Notebook: nanobody mutants against a putative ovule protein from Solanum

The chemical problem here was a mixed surface. The target's site put two large aromatic side chains, a tryptophan and a tyrosine, next to an arginine and an aspartate. Beside them lay a strip of greasy strand residues edged with asparagines and threonines. A binder had to cover the greasy and aromatic parts without stranding charges or burying polar groups unpaired. The binder was a nanobody, a single antibody domain that reaches its target mainly through three loops, CDR1, CDR2 and CDR3. Structures and outcomes alike were computed, not measured: each effect reported below rests on how a structure-prediction model rated the interface.

Target, a putative ovule protein from Solanum (possibly one domain of it): MVPKILSILQSFTLLYLFTATFASTEEANALLKWKATFKNQNNSLLASWTPSSNACRDWYGVICFNGRVNTLNITNSSVIGTLYDFPFSSLPFLKYLDLSMNNFSGTIPPEIGNLTNLVHLQLFNNKISGTIPPQIGH
Starting nanobody, the first working design: QVQLQESGGGLVQPGGSLRLSCAASGSISDSYNMGWYRQPPGKQREWVATILGSGRALYADSVKGRFAISRDNAKNTVYLQMNDLKPEDTAVYYCNAMSPGSTSWGQGTQVTVSS

The two are predicted to dock like this:
Amino acid sequence: MVPKILSILQSFTLLYLFTATFASTEEANALLKWKATFKNQNNSLLASWTPSSNACRDWYGVICFNGRVNTLNITNSSVIGTLYDFPFSSLPFLKYLDLSMNNFSGTIPPEIGNLTNLVHLQLFNNKISGTIPPQIGH
Amino acid sequence: QVQLQESGGGLVQPGGSLRLSCAASGSISDSYNMGWYRQPPGKQREWVATILGSGRALYADSVKGRFAISRDNAKNTVYLQMNDLKPEDTAVYYCNAMSPGSTSWGQGTQVTVSS
């Protein structure tokens, strides 16, 4: 009984640690995929976004709470890109999104509604066009 | 909202040094990104340096090896040590603090590098 119970507890601890690590890696990889779509890949601020670094500690503009991305603020960072490939479904705990004062273009996708915890959104001083999707109110 | 005040600007000869300070009027978290931007005469504001929550420092290519950013959280202060100053470093220098949901900016301090 005791050895079997101890093995089960050790297995849950390892699964918990793996799951927590995997979830943090998923958010980081999603942001890296989005960065890969930017026209200006030589941006010195976003050069801090690398697979070999800790997104919560070492990435410019990324602030975490409990190991999950809480804030993404890259305002005035000379980014040239779009929101089409933004990882709306991979950042479930995102509360604060500030992309203002960049060169983002295109439209705001309806998938922005997947950011159900979003309480602060700034997109001003970009080249974004089209209508604001009704899904933004989710 | 954190209020930021820069100091330490002035007139200096080429090759000289200055240390800028940025004092915060409220508590700043170790997790905040703190940074320096500058606006040269007749140009747009440009990024200079950032210190991340980890203590990792990032620099624009034009200042690498000459400038050093640091923070003293006990004093709520961020510093920019500027060495080997050049005429092209002449600008109004602004500090900023990036917190959840906001970016705060200081009023700026003038740095003039001239013979």

Residues are numbered sequentially along each chain, not by an antibody scheme. In the starting model, binder CDR1 residue N33 hydrogen-bonded to the backbone of target G61. In CDR2, T50 and L52 lay against target Y60, L52 also covered D58 and W59, S54 bonded to R57 and D58, and R56 rested on S48. In CDR3, M98 covered Y60, G61 and N73, P100 sat against I63 and Y96, and T103 hydrogen-bonded to N73.

1. The first mutant carried N33F, in CDR1. The old asparagine's side chain hydrogen-bonded to the backbone of target G61. Quick pass on N33F: it was predicted to hurt binding, by a plain margin. The new phenylalanine lay against Y60, but the bond to G61 was gone, and binder R56 and M98 lost their contacts with S48 and Y60. Perhaps one aromatic contact did not repay the lost polar one. The working design stayed as it was.

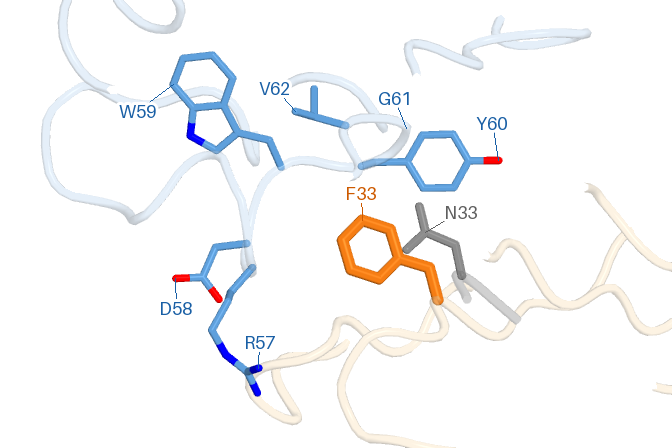
Close-up of N33F, with the old side chain in gray, the new one in orange and target residues R57, D58, W59, Y60, G61 and V62 in blue. In every panel, a dashed line is a polar contact in that particular model; the text follows the consensus of the predictions, so the two can differ.

2. The next mutant combined T50W + S54R + T103R. In the working design, T50 touched target Y60, S54 bonded to D58 and to the backbone of R57, and T103 hydrogen-bonded to N73. Introduced into this binder, T50W + S54R + T103R was a predicted setback for binding, and a large one. The model could not place the mutant reliably, so there were no new contacts to read. Three small side chains had become bulky ones at once, which may have been too much to fit, but the edits could not be judged separately. None was kept.

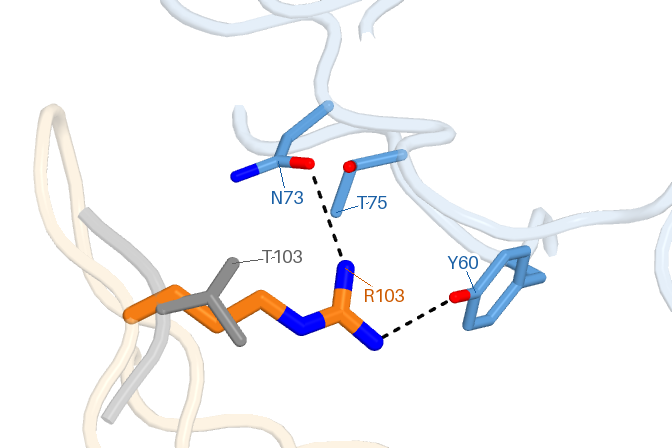
Close-up of T103R, with target residues Y60, N73 and T75.

3. This mutant joined N33T + R56E + G101I, one edit in each CDR. N33 still held the backbone of target G61, R56 lay on S48, and G101 only grazed T71 and Y96. I'd call N33T + R56E + G101I a predicted loser for binding the target, by a large margin. Again no trustworthy placement came out. Turning R56 from positive to negative near target D58 may have contributed, though this mutant could not isolate it. The working design was unchanged.

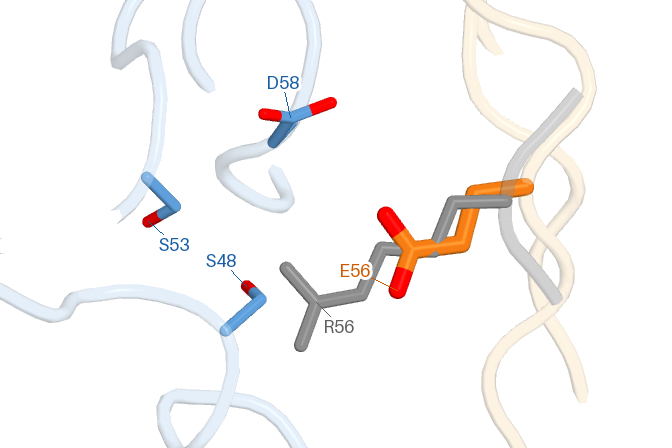
Close-up of R56E, with target residues S48, S53 and D58.

4. M98L replaced one greasy CDR3 side chain with another. M98 had covered target Y60, G61 and N73. [M98L] binding outlook: likely positive, a plain predicted gain. L98 kept Y60 and N73 but gave up G61. Leucine preserved the nonpolar character of the position, yet the contacts alone did not explain the improvement. M98L was carried forward into the working design.

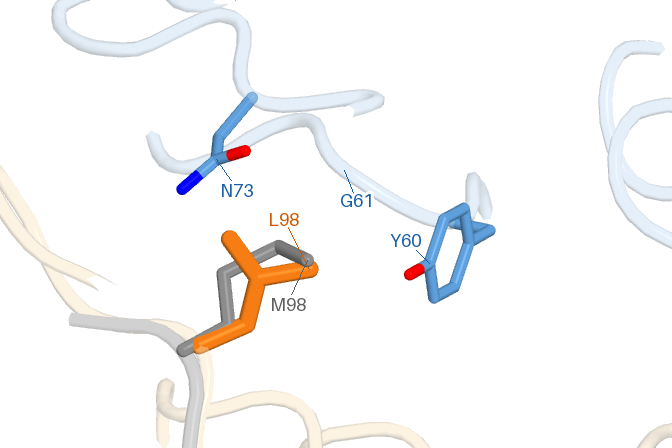
Close-up of M98L, with target residues Y60, G61 and N73.

5. On top of M98L came S29N + N33F + L52F. S29, in CDR1, had no lasting contact with the target. N33 touched Y60 and hydrogen-bonded to the backbone of G61, while L52 in CDR2 covered D58, W59 and Y60. annotation // S29N + N33F + L52F // probably a better binder, by a plain predicted margin. F33 now spread over Y60, G61, V62 and I63, a wider reach than the same edit had shown in the first mutant. F52 kept all three of L52's partners, and N29 still touched nothing. The cost was Y37's hydrogen bond to Y60 and S54's contacts with R57. Added aromatic surface against a partly greasy site was a plausible reason, but the three edits shared the credit. All three joined the working design.

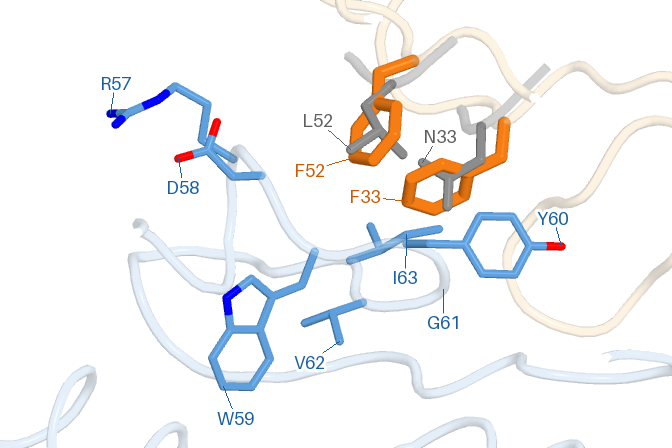
Close-up of N33F and L52F, with target residues R57, D58, W59, Y60, G61, V62 and I63.

6. S102R placed a long, positive side chain in CDR3, where S102 had merely grazed target N73. Quick pass on S102R: it seemed binding-neutral in the prediction. R102 did no more than brush N73 either. The position probably sat at the edge of the interface, where the change had little to act on. The edit was not carried forward.

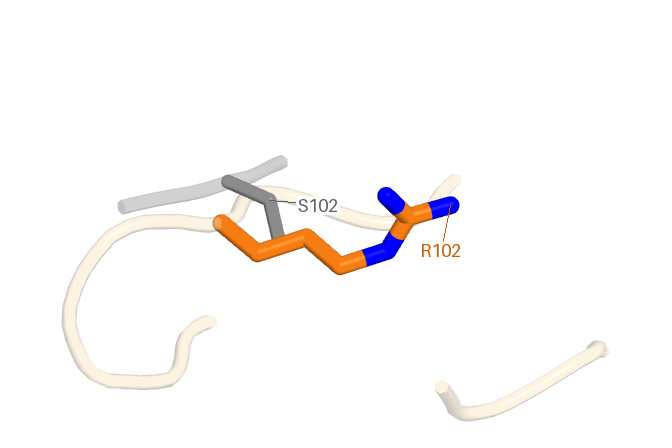
Close-up of S102R, with no target residue close enough to be drawn.

7. G101F, next door in CDR3, exchanged the smallest residue for a large aromatic one. G101 had made only slight contact with target Y96. Introduced into this binder, G101F was a predicted setback for binding, and a large one. F101 did gain a proper contact with Y96, so the loss came despite the extra touch. The likely reason was bulk, in a spot that had held no side chain. The working design kept G101.

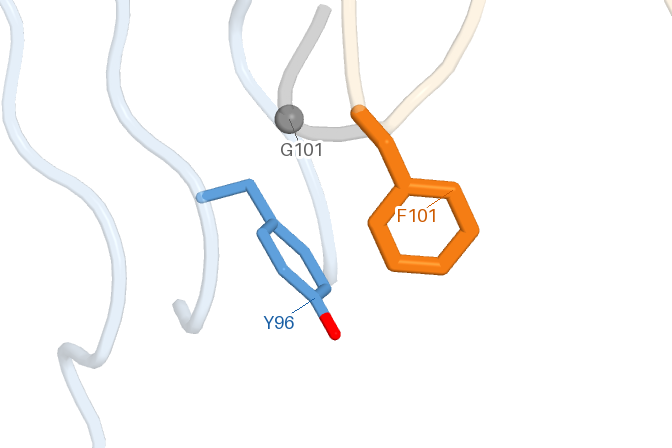
Close-up of G101F, with target residue Y96.

8. A57I enlarged a CDR2 residue that had no lasting contact with the target. I'd call A57I a predicted winner for binding the target, by a plain margin. I57 did not touch the target either. The one recorded change was elsewhere, where binder Y37 regained its hydrogen bond to target Y60. Any benefit was therefore probably indirect, and the contacts did not show how it arose. A57I entered the working design.

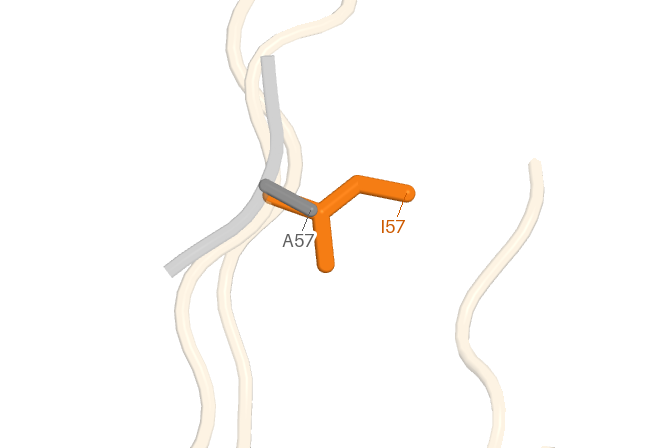
Close-up of A57I, with no target residue close enough to be drawn.

9. G53R put a positive side chain into CDR2 at a glycine that had no steady target contact. [G53R] binding outlook: likely positive, again a plain predicted gain. R53 formed no steady contact of its own, and T103 lost a touch on target T75. Nothing in the contacts accounted for the gain. G53R was carried forward.

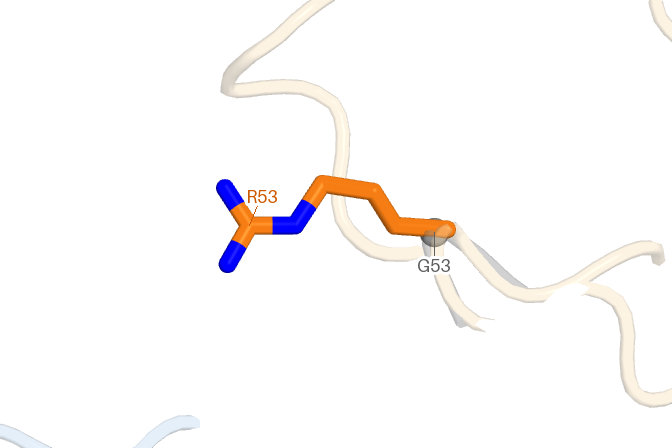
Close-up of G53R, with no target residue close enough to be drawn.

10. The next mutant brought together F33I + R56Q + P100F. By now F33 covered target W59, Y60, G61, V62 and I63. R56 touched S48 and D58, and its side chain hydrogen-bonded to the backbone of D58. P100 lay against I63, F65 and Y96. annotation // F33I + R56Q + P100F // probably a much worse binder, as predicted. The model lost confidence in the placement, leaving no new contacts to interpret. The mutant altered three well-connected positions, including the loss of a positive charge near D58, and the blame could not be divided. The working design stood.

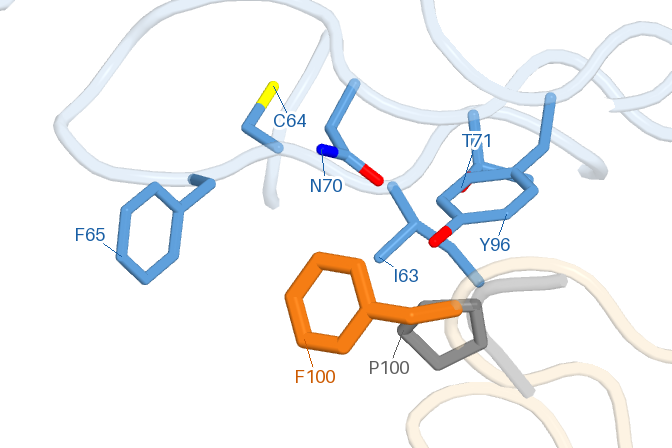
Close-up of P100F, with target residues I63, C64, F65, N70, T71 and Y96.

11. L98G removed the CDR3 side chain that had been resting on target Y60 and N73. Quick pass on L98G: it was predicted to hurt binding, by a large margin. No dependable pose remained. Glycine has no side chain to cover Y60, which likely left a gap in the greasy contact. L98 stayed.

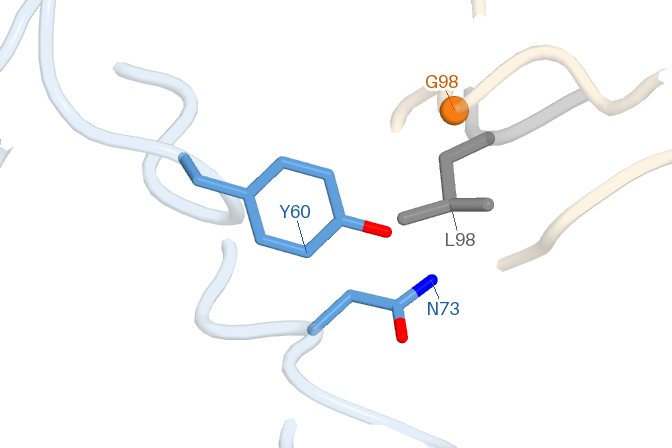
Close-up of L98G, with target residues Y60 and N73.

12. R56E was now tried alone, reversing the charge in CDR2. R56 had touched target S48 and D58, with its side chain hydrogen-bonded to the backbone of D58. Introduced into this binder, R56E was a predicted setback for binding, and a large one. The whole binder shifted, and E56 found no steady partner. F33 lost W59 and V62, and Y37 lost its bond to Y60. Repulsion between the new negative charge and D58 was the likeliest reason. The edit was dropped.

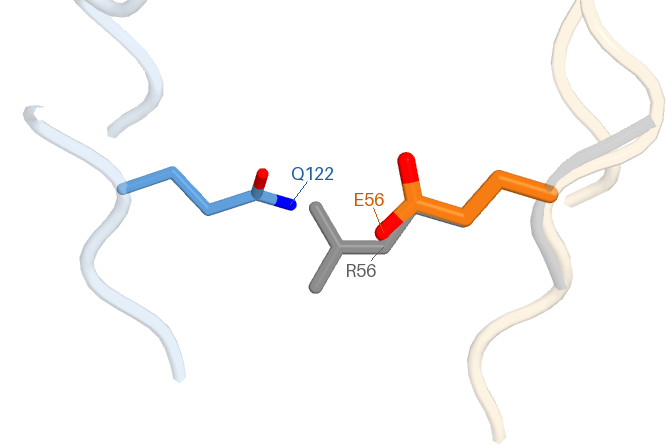
Close-up of R56E, with the old binder laid onto the new pose and target residue Q122 drawn.

13. P100D set a charged side chain in CDR3 where proline had lain against target I63, F65 and Y96. I'd call P100D a predicted loser for binding the target, by a plain margin. D100 kept Y96 but lost I63 and F65. A negative charge is a poor match for those two greasy residues, which probably explained the drop. P100 was retained.

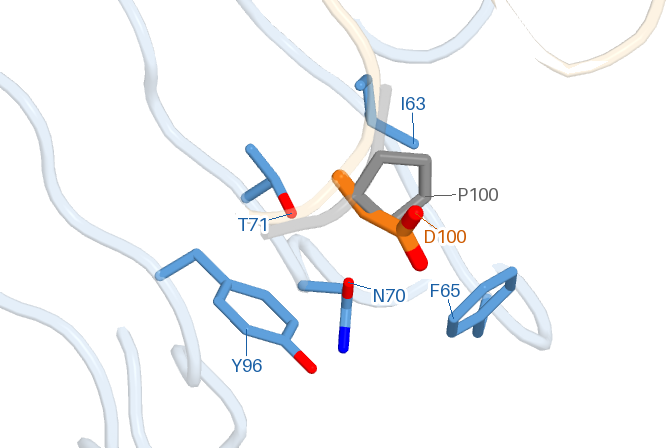
Close-up of P100D, with target residues I63, F65, N70, T71 and Y96.

14. T50Y offered a larger, aromatic side chain in CDR2, where T50 had touched only target Y60. [T50Y] binding outlook: likely neutral, by prediction. Y50 held Y60 and added L45, and S54 regained a hydrogen bond to the backbone of R57. Against that, F33 lost W59 and Y37 lost its bond to Y60. Gains and losses may simply have balanced. The working design kept T50.

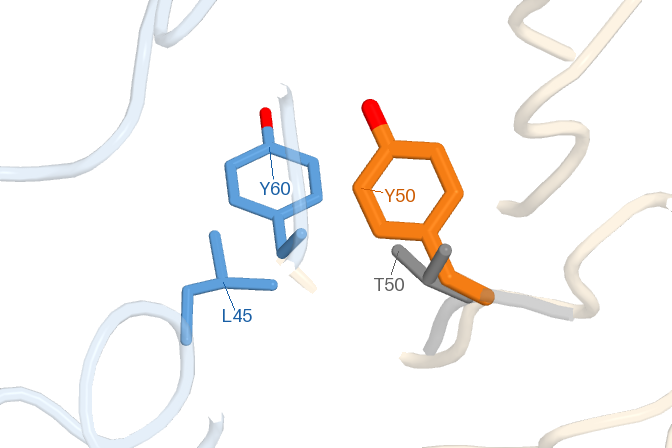
Close-up of T50Y, with target residues L45 and Y60.

15. The last mutant combined T50D + S54T + L98V. T50 touched target Y60, S54 just grazed R57, and L98 covered Y60 and N73. annotation // T50D + S54T + L98V // probably a much worse binder, by prediction. No reliable placement emerged. A negative charge had replaced T50 beside the aromatic ring of Y60 while L98 was trimmed, and either could have contributed. The edits were not separated, and none was kept.

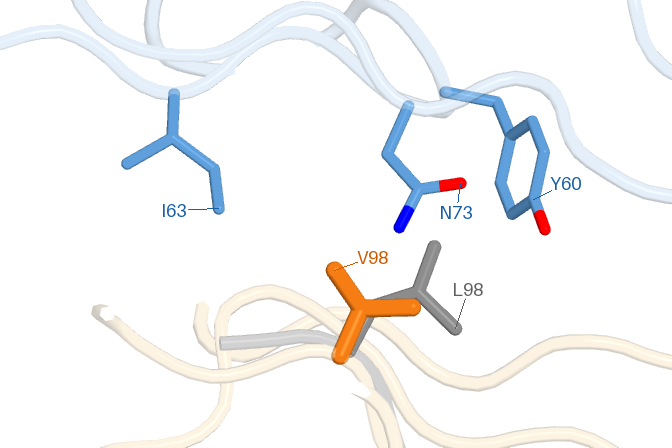
Close-up of L98V, with the variant laid onto the earlier design's pose and target residues Y60, I63 and N73 drawn.

The best design overall was therefore the one reached with G53R. It carried S29N, N33F, L52F, G53R, A57I and M98L, and was predicted to bind far better than the start. Its modelled interface was confident.

Final nanobody: QVQLQESGGGLVQPGGSLRLSCAASGSINDSYFMGWYRQPPGKQREWVATIFRSGRILYADSVKGRFAISRDNAKNTVYLQMNDLKPEDTAVYYCNALSPGSTSWGQGTQVTVSS

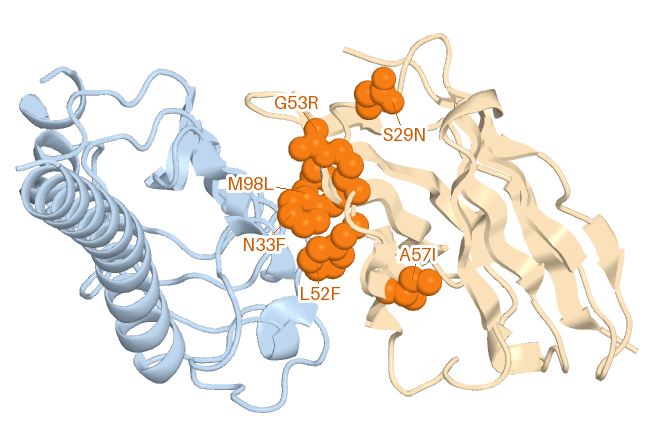
The whole final complex, with the target in pale blue, the binder in pale orange and the side chains that differ from the start as orange spheres.

What this target wanted, as far as the predictions go, was a greasy and aromatic binder face with one well-placed positive charge. They favored leucine at binder position 98, against target Y60 and N73; methionine was weaker, and removing the side chain was badly damaging. They favored proline at 100, against I63, F65 and Y96, and disfavored a negative charge there. At 56 they favored arginine beside D58, and glutamate was costly even alone. Position 101 was best left as glycine, since phenylalanine hurt despite touching Y96.

Other lessons were softer. Phenylalanine at 33 looked worse alone in the starting design, yet belonged to a better trio later, so its value probably depended on its surroundings. Phenylalanine at 52 suited D58, W59 and Y60 but was never tested alone. Position 50 tolerated tyrosine, while tryptophan and aspartate appeared only in failed combinations. T103 kept its bond to N73, and its one replacement, arginine, was likewise never isolated. Isoleucine at 57 and arginine at 53 were favored without touching the target, a reminder that contacts do not explain every predicted gain.